The target is a homing endonuclease associated repeat-containing protein from Bacillus, possibly just one domain of it.

Target sequence (residues given without a prefix): MNRVGTRTKPYTKEELIEILCQKANELGRSPKFYEVIQRHTVIKYFGSFNEGLIAAGLSPNKKTKRLKG

Starting antibody Fv (H: for heavy and L: for light, each numbered sequentially): VH: QVQLVQSGAEVKKPGSSVKVSCKASGGSFRRYIISWVRQAPGQGLEWMGGIILYFDLLNYAQKFQGRVTITADESTSTAYMELSSLRSEDTAVYYCARSLSSEESPSALGVWGQGTMVTVSS VL: QSVLTQPPSVSGAPGQRVTISCTGGNSKINKFNKFHWYQQLPGAAPKLLIYGNTNRPSGVPDRFSGSQSGTSASLAITGLQADDEADYYCQSWPFSPLNLFFGGGTQLTVL

Structure prediction before any mutation:
């Protein structure tokens, strides 16, 4: 079963913003990177996932500290 | 202190077009939503469309789709709204407004132009 | 289908408290949504009065306050003054920050 993010037509920036807003509504907060199927398309269009969130009128995610193993 | 200064009042005939300018001074333009909002005499506020230059984003209210064109020129910090095929019911004050920063409250219109009266009469 | 519904008018006596409601018309107004309020004095451009449900821009007195419950918002004005007589608009962005919705406006009369 194919999900919306596997469509053959290109997304518009406006569609991506609505996807981000809809996901935020479902979660009650800004979505994390891995919670959005179209995350790489968001990066392509907006420069980063957080810039996509900002364009969608959502709070950007805080940077996570990465621990080196 | 950001100010938005709009072009002067216009009297237009039905079937013509009007282009209203909105110049931002004293502040940033590129990363903000610039919206156009009109108000017919005795009526409420009606969002027409908006633009964010930095993201190359533009959207129009469905009611105006096909008749409105919103553009902006970063070098002059000026936004424009052109409404074509004018009718008498397009008589209104046309406002431009700039959002607050995206980090404070996106889509809140913190700064408003003075308004441009457009009168459409035969 | 109305997205944001406001009463057409409200009134109050000087010194009293009034509230203006802003009701989302269906479940499409999400719980993450923020409501903004504008005051429009006679003959003037609108002015941002409340943003993000509860925040006051610099220069707005604390007798103006906003609140949100579910898909509805409310503006409260205490210590009502004659120069509060104006039109008040709520605004939200249920689907996108580039798709704004205004309520129909509420005319406040100070008796």
């Amino acid at each position: 079963m194919n999900r919306v993010g596997t469509r053959t037509k290109p997304y518009t920036k406006e569609e991506l913003i609505e996807i981000l807003c809809q996901k935020a509504n479902e979660l009650g907060r800004s979505p994390k990177f891995y919670e959005v199927i179209q995350r790489h398309t968001v990066i392509k269009y907006f420069g980063s996932f957080n810039e996509g969130l900002i364009a969608a009128g959502l709070s950007p995610n805080k940077k996570t500290k990465r621990l080196k193993g | 202190q950001v100010q938005l200064v709009q072009s002067g009042a216009e009297v237009k005939k039905p079937g013509s077009s009007v282009k209203v300018s909105c110049k931002a001074s004293g502040g940033s333009f590129r990363r903000y939503i610039i919206s156009w909002v009109r108000q017919a005499p005795g009526q409420g506020l009606e969002w027409m469309g908006g633009i964010i230059l930095y993201f190359d984003l533009l959207n129009y209210a469905q009611k105006f789709q096909g008749r409105v064109t919103i553009t902006a020129d970063e070098s002059t910090s000026t936004a424009y709204m052109e409404l074509s095929s004018l009718r008498s019911e397009d008589t209104a004050v046309y406002y431009c407004a700039r959002s607050l920063s995206s980090e404070e409250s996106p889509s809140a219109l913190g700064v408003w132009g003075q308004g441009t009266m457009v009168t459409v009469s035969s | 289908q109305s997205v944001l519904t406001q009463p057409p008018s409200v009134s109050g006596a000087p010194g009293q408290r009034v509230t203006i409601s802003c009701t989302g018309g269906n479940s499409k107004i999400n719980k993450f949504n923020k409501f903004h309020w504008y005051q429009q004095l006679p003959g003037a451009a609108p002015k941002l009065l409340i943003y993000g449900n509860t925040n006051r821009p610099s220069g707005v007195p604390d007798r103006f306050s906003g609140s949100q419950s579910g898909t509805s918002a409310s503006l409260a004005i205490t210590g009502l003054q004659a120069d509060d007589e104006a039109d008040y608009y709520c605004q939200s962005w249920p689907f996108s920050p580039l798709n704004l919705f205004f309520g129909g406006g509420t005319q406040l009369t100070v008796l």

The structures and binding outcomes here are all computed predictions, with no experimental measurement behind them.

The first candidate combines H:F55→Y and H:L57→F in CDR-H2, and the model expects diminished binding. One edit adds a hydroxyl to a ring, and the other trades a branched side chain for a larger aromatic one. Neither the candidate nor its parent, the starting design, docks convincingly, so there are no contacts to explain the result.

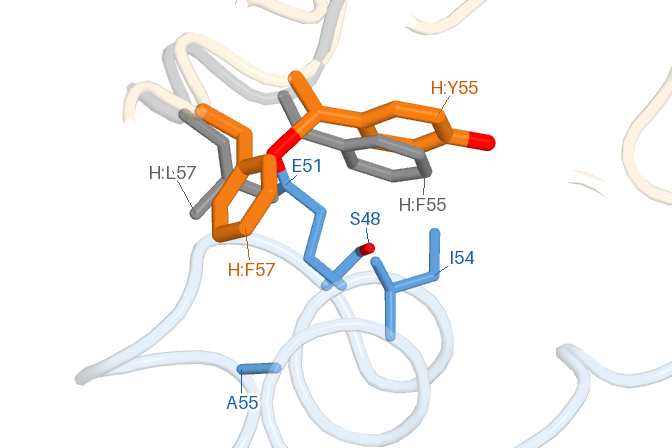
H:F55→Y and H:L57→F near target S48, E51, I54 and A55, with the old binder laid onto the new pose; old side chains are gray, new ones orange and target residues blue. Dashes in these pictures mark polar contacts in a single prediction; the text follows the consensus of the predictions, so the two can differ.

For H:F55→N alone, the prediction is weaker binding than the parent's. A small polar amide replaces the phenyl ring. Losing hydrophobic surface may be the cost, but with neither pose reliable, that is only a guess.

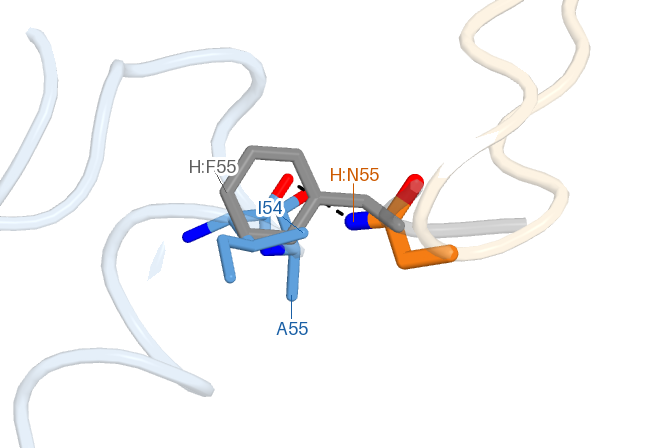
H:F55→N near target I54 and A55, with the old binder laid onto the new pose.

H:S102→L, in CDR-H3, seems to help predicted binding. The Fv now settles into a credible pose, with the leucine just grazing I54 on a target helix. Leucine suits an isoleucine neighbour better than serine does, though so light a touch hardly explains the whole change. This candidate becomes the parent.

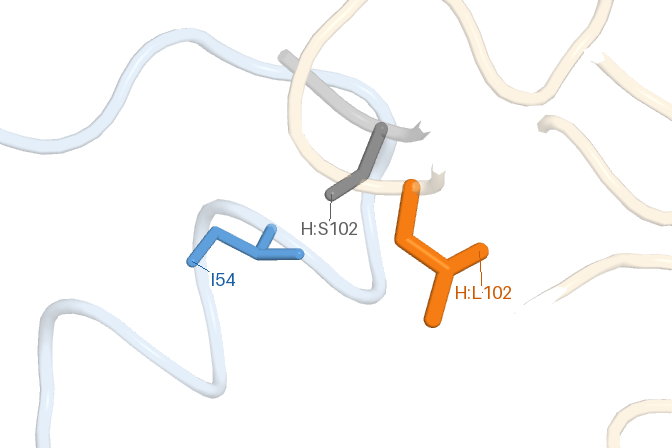
H:S102→L beside target I54.

Next, CDR-H2 is altered by H:Y54→L and H:L57→T, and the modelled grip loosens. In the parent, H:Y54 brushes E51, while H:L57 lies against K13, E14 and I17 along one helix. The candidate has no dependable pose. Threonine probably covers that surface less well, and leucine lacks the tyrosine's hydroxyl for E51, but the two effects cannot be separated.

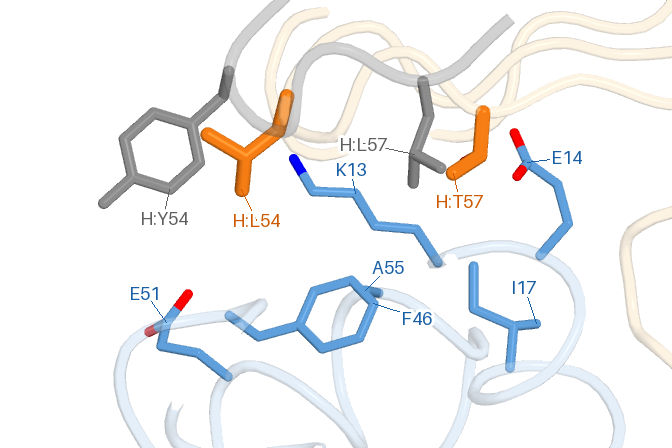
H:Y54→L and H:L57→T with target K13, E14, I17, F46, E51 and A55.

Once H:F55→E is introduced, the predicted interaction weakens sharply. The parent's phenylalanine nestles against F46, E51 and A55 and makes a backbone hydrogen bond with K13. With glutamate, the model can no longer place the Fv with confidence. A carboxylate is likely a poor substitute for a ring on this largely nonpolar patch, especially with the acidic E51 next door.

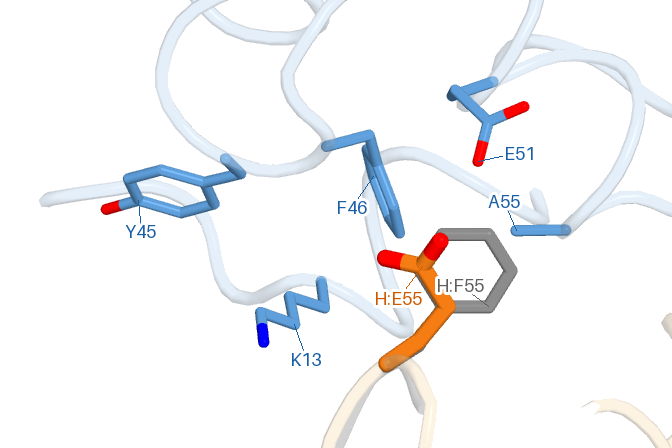
H:F55→E with target K13, Y45, F46, E51 and A55, the variant laid onto the parent's pose.

Given H:R31→F in CDR-H1 together with H:L102→S, computed binding drops. The first edit removes an arginine that forms a salt bridge with E51, and the second takes back the leucine beside I54. The pose becomes uncertain again. Since the starting design also docks poorly with serine at H:102, this says little about the arginine itself.

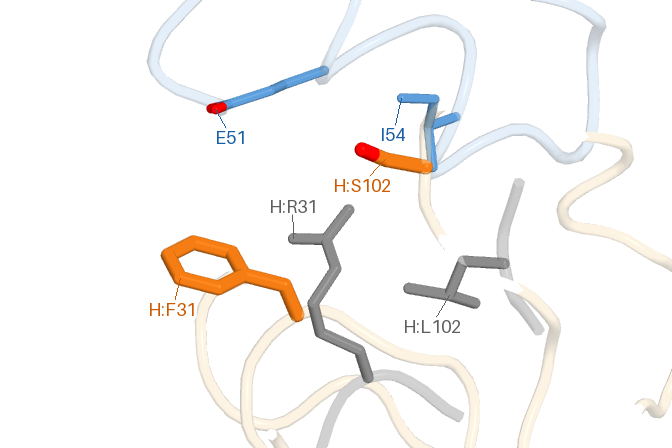
H:R31→F and H:L102→S with target E51 and I54.

With H:D56→V in CDR-H2, the model expects essentially unaltered binding. Aspartate only skims K13, and valine does the same, so the opposite charges apparently contribute little. Elsewhere L:P97 picks up contact with G57, to no clear benefit, and the parent is kept.

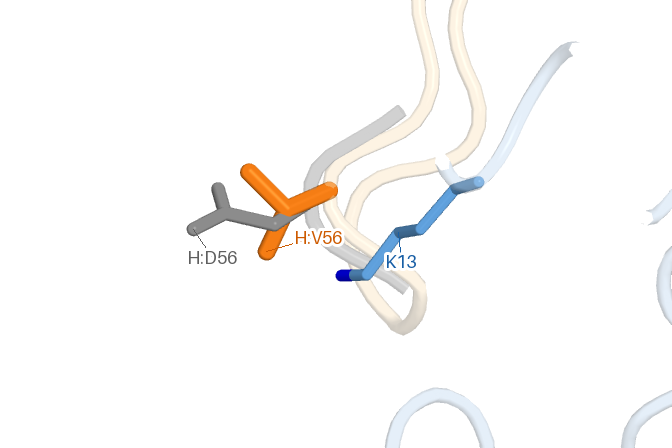
H:D56→V beside target K13.

The prediction for H:P106→R, in CDR-H3, is about the same as for the parent. Proline rests on G57 in a target loop, and arginine does too, while H:F55 gains contact with I54. Glycine leaves the backbone exposed, and either a proline ring or arginine's aliphatic stem could plausibly cover it. The proline stays.

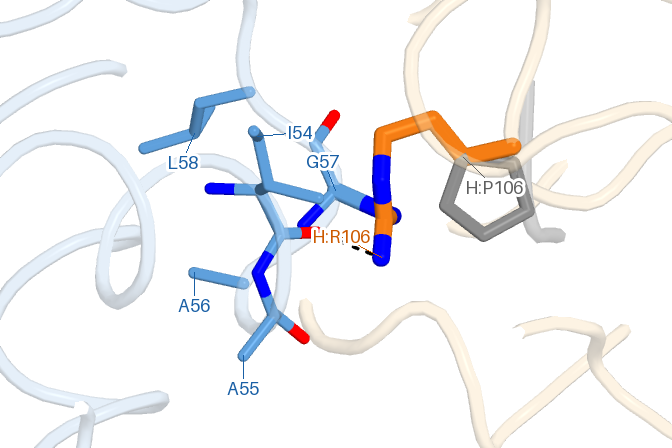
H:P106→R with target I54, A55, A56, G57 and L58.

H:E103→K, also in CDR-H3, seems to hurt predicted binding. The parent's glutamate leans on I54 and sits close to the like-charged E51, so simple electrostatics would favor a lysine. Yet the candidate has no trustworthy pose, and the contacts do not explain why.

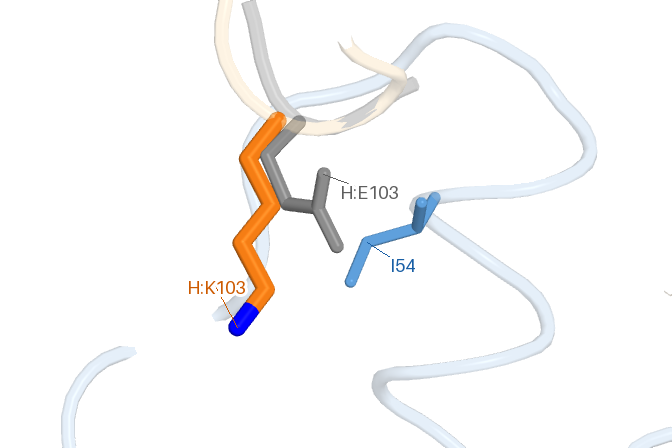
H:E103→K beside target I54.

Altering the binder by H:D56→Y leaves its modelled grip much as it was. Tyrosine makes the same glancing contact with K13 as aspartate, while L:P97 gains G57 and H:E103 slips off I54. Acidic, branched and aromatic side chains all fare alike here, which suggests a position on the rim of the interface. The parent stands.

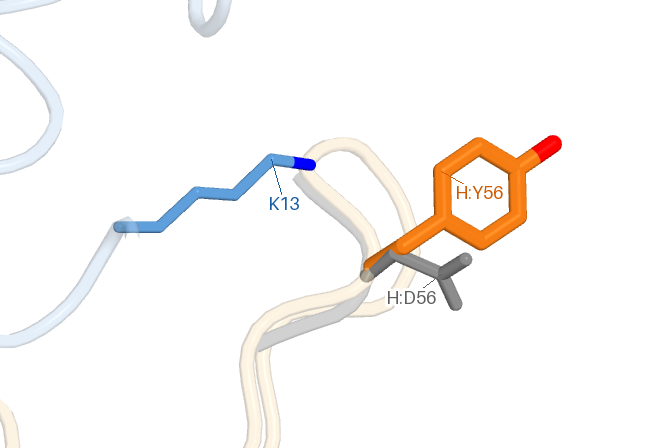
H:D56→Y beside target K13.

Once H:F55→D and L:F32→E are introduced, the predicted interaction becomes far weaker. In the parent, H:F55 sits on F46, E51 and A55 with its backbone bond to K13, and L:F32 in CDR-L1 covers A24, G28, R29 and L58. Both rings become acids, and no reliable pose remains, even though R29 might have offered the glutamate a partner. An acid at H:55 is already very costly alone, so the share due to L:F32→E is unknown.

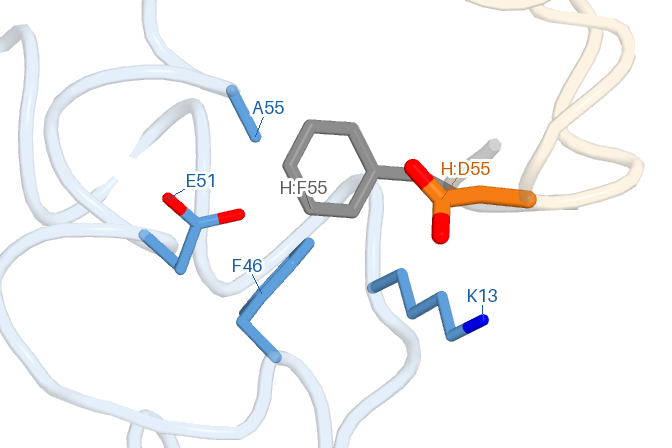
H:F55→D with target K13, F46, E51 and A55, the variant laid onto the parent's pose.

Given L:T54→N in CDR-L2 and L:S96→G in CDR-L3, computed binding rises. Neither residue at L:54 makes a lasting contact with the target. L:S96 lightly touches I17 and C21, and glycine keeps those while also coming near A56. Its neighbour L:P97 gains G57. On the heavy chain, H:R31 loses its salt bridge to E51, and H:E103 leaves both I54 and its unfavorable position near E51.

Removing a side chain may let CDR-L3 sit closer, though this pair alone cannot assign the credit. Both edits pass into the new parent.

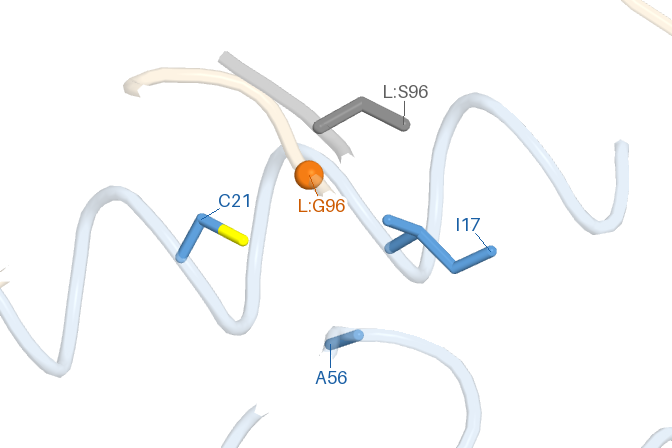
L:S96→G with target I17, C21 and A56.

With L:G96→L, the model expects greatly diminished binding. Glycine just reaches I17, C21 and A56, a hydrophobic group that might seem to invite leucine, but the candidate no longer docks convincingly. Either there is no room for the side chain, or the loop needs a backbone conformation that glycine adopts more easily.

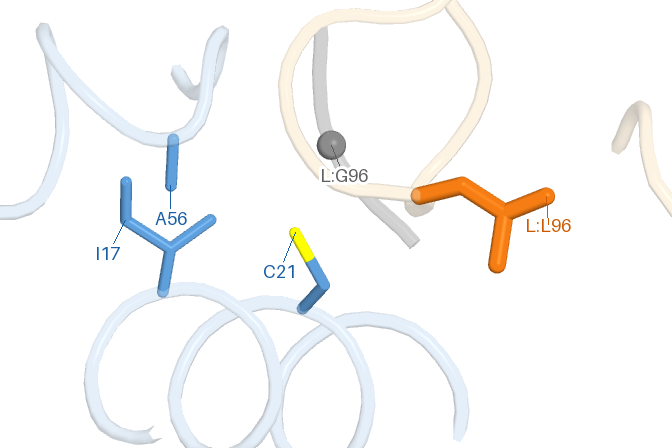
L:G96→L with target I17, C21 and A56.

For L:W93→R, in CDR-L3, the prediction is weaker binding than the parent's. Tryptophan lies on G57, whereas arginine only brushes A55, A56 and G57. L:P97 loses A56 and G57, and L:N30 loses N25. The salt bridge from H:R31 to E51 returns, along with the close approach of H:E103 to that acid. The flat indole probably both covers the glycine and steadies the neighbouring light-chain contacts, which a flexible, charged side chain does less well.

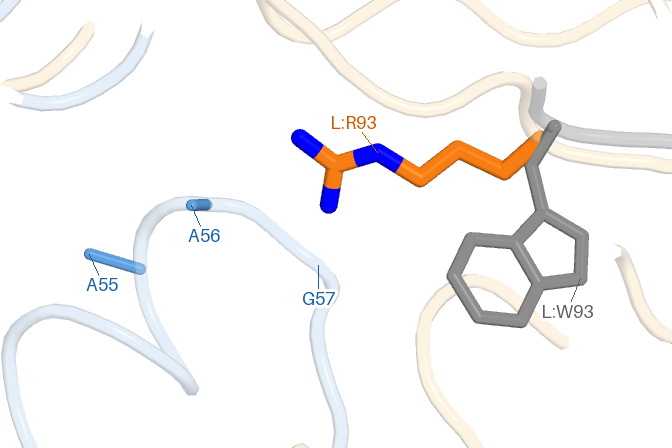
L:W93→R with target A55, A56 and G57, the old binder laid onto the new pose.

H:F55→L seems to hurt predicted binding badly. In this parent the phenylalanine contacts F46 and A55 and keeps its backbone bond with K13. Leucine retains only A55, and H:L57 comes away from I17 as well. Hydrophobicity alone is evidently not enough. The site appears to need the ring's reach and flat shape, which would also fit the losses with asparagine and the acids. Tyrosine has a ring but adds a hydroxyl, and its only test includes another edit.

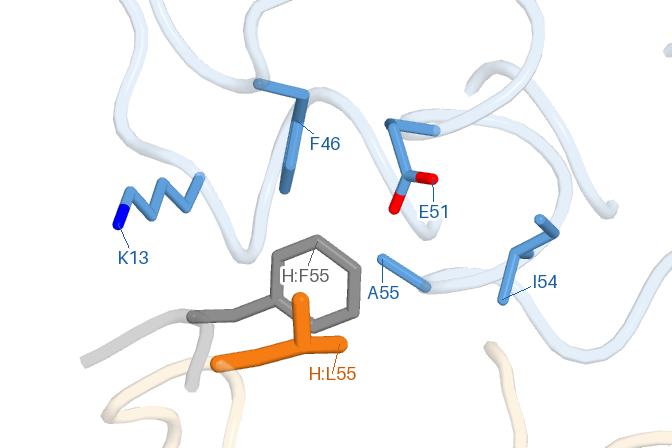
H:F55→L with target K13, F46, E51, I54 and A55.

The binder is next altered by L:K28→N in CDR-L1, and its modelled grip tightens. Lysine has no persistent contact with the target, while asparagine lightly meets Q22 and N25 on the helix. A short, neutral amide may sit comfortably among those other amides, although such faint contacts are only a partial explanation. This edit is carried forward.

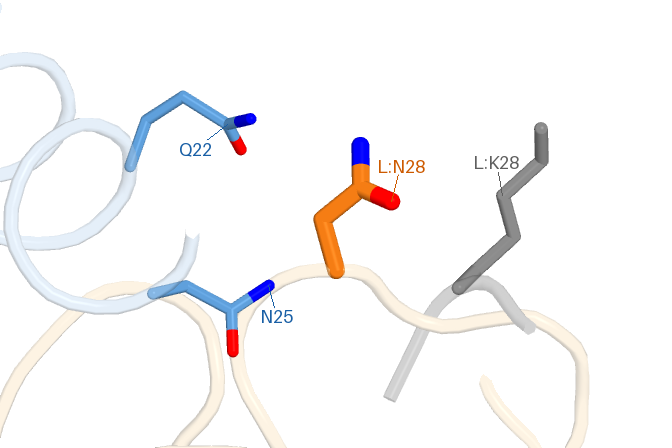
L:K28→N with target Q22 and N25, the old binder laid onto the new pose.

Once L:G96→S is introduced, the predicted interaction weakens markedly. Serine still grazes I17 and C21 but loses glycine's approach to A56, and H:F55 comes off I54. This reversion isolates half of the earlier light-chain pair and points to the glycine as important, leaving the value of L:T54→N unknown. Since both serine and leucine do much worse, the position probably needs glycine's minimal size or its backbone freedom.

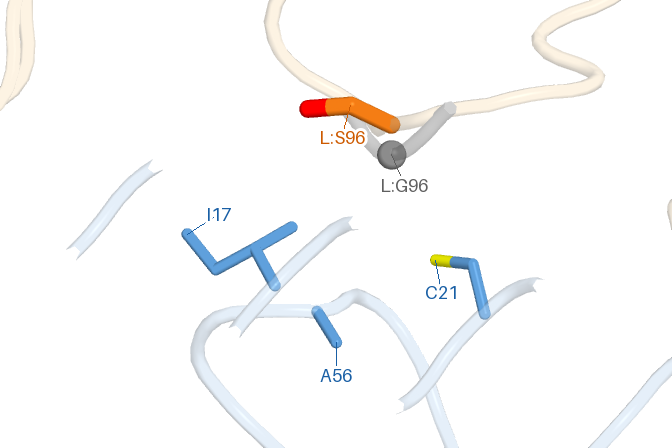
L:G96→S with target I17, C21 and A56.

The best design overall is therefore the L:K28→N candidate, which also carries H:S102→L, L:T54→N and L:S96→G. It is predicted to bind far better than the start, with moderate confidence in the modelled interface.

Final sequence: VH: QVQLVQSGAEVKKPGSSVKVSCKASGGSFRRYIISWVRQAPGQGLEWMGGIILYFDLLNYAQKFQGRVTITADESTSTAYMELSSLRSEDTAVYYCARSLSLEESPSALGVWGQGTMVTVSS VL: QSVLTQPPSVSGAPGQRVTISCTGGNSNINKFNKFHWYQQLPGAAPKLLIYGNNNRPSGVPDRFSGSQSGTSASLAITGLQADDEADYYCQSWPFGPLNLFFGGGTQLTVL

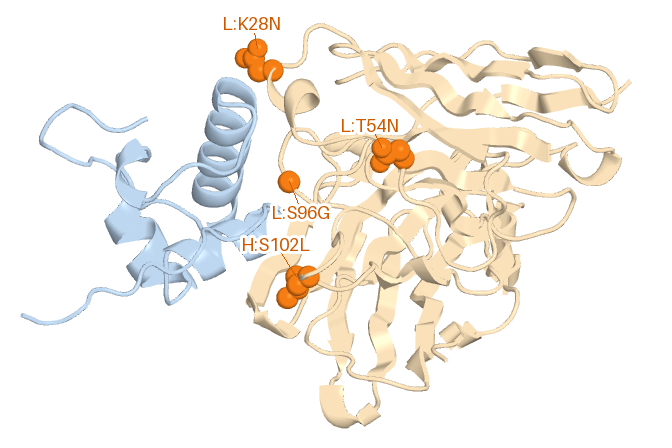
The whole final complex, with the target pale blue, the binder pale orange and the side chains that differ from the start as orange spheres.

On this target, the predictions favor aromatic and aliphatic side chains fitted closely to the helices and adjoining loops. The clearest requirement is phenylalanine at H:55, which in the final model contacts F46, E51, I54 and A55 and makes a backbone hydrogen bond with K13. Leucine at H:102 adds cover for I54. Tryptophan is favored at L:93, over G57, where H:P106 and L:P97 also gather, the latter extending across A55 and A56. L:96 is best left as glycine, and L:28 does better as asparagine than as lysine, near Q22 and N25.

Other contacts look worth keeping, although no single edit tests them. H:L57 lies on K13 and I17, and L:F32 on A24, G28, R29 and L58. H:Y54 hydrogen-bonds to E51, and L:K31 makes a backbone hydrogen bond with N25. There is more freedom at H:56, and H:106 tolerates arginine.

The predictions argue against polar, acidic or smaller aliphatic replacements for H:F55, against adding a side chain at L:96, and against arginine at L:93 or lysine at H:103. Charge pairing is an unreliable guide here, since the design improves even as it gives up the salt bridge to E51. What the model mainly appears to reward is a close, shape-matched fit.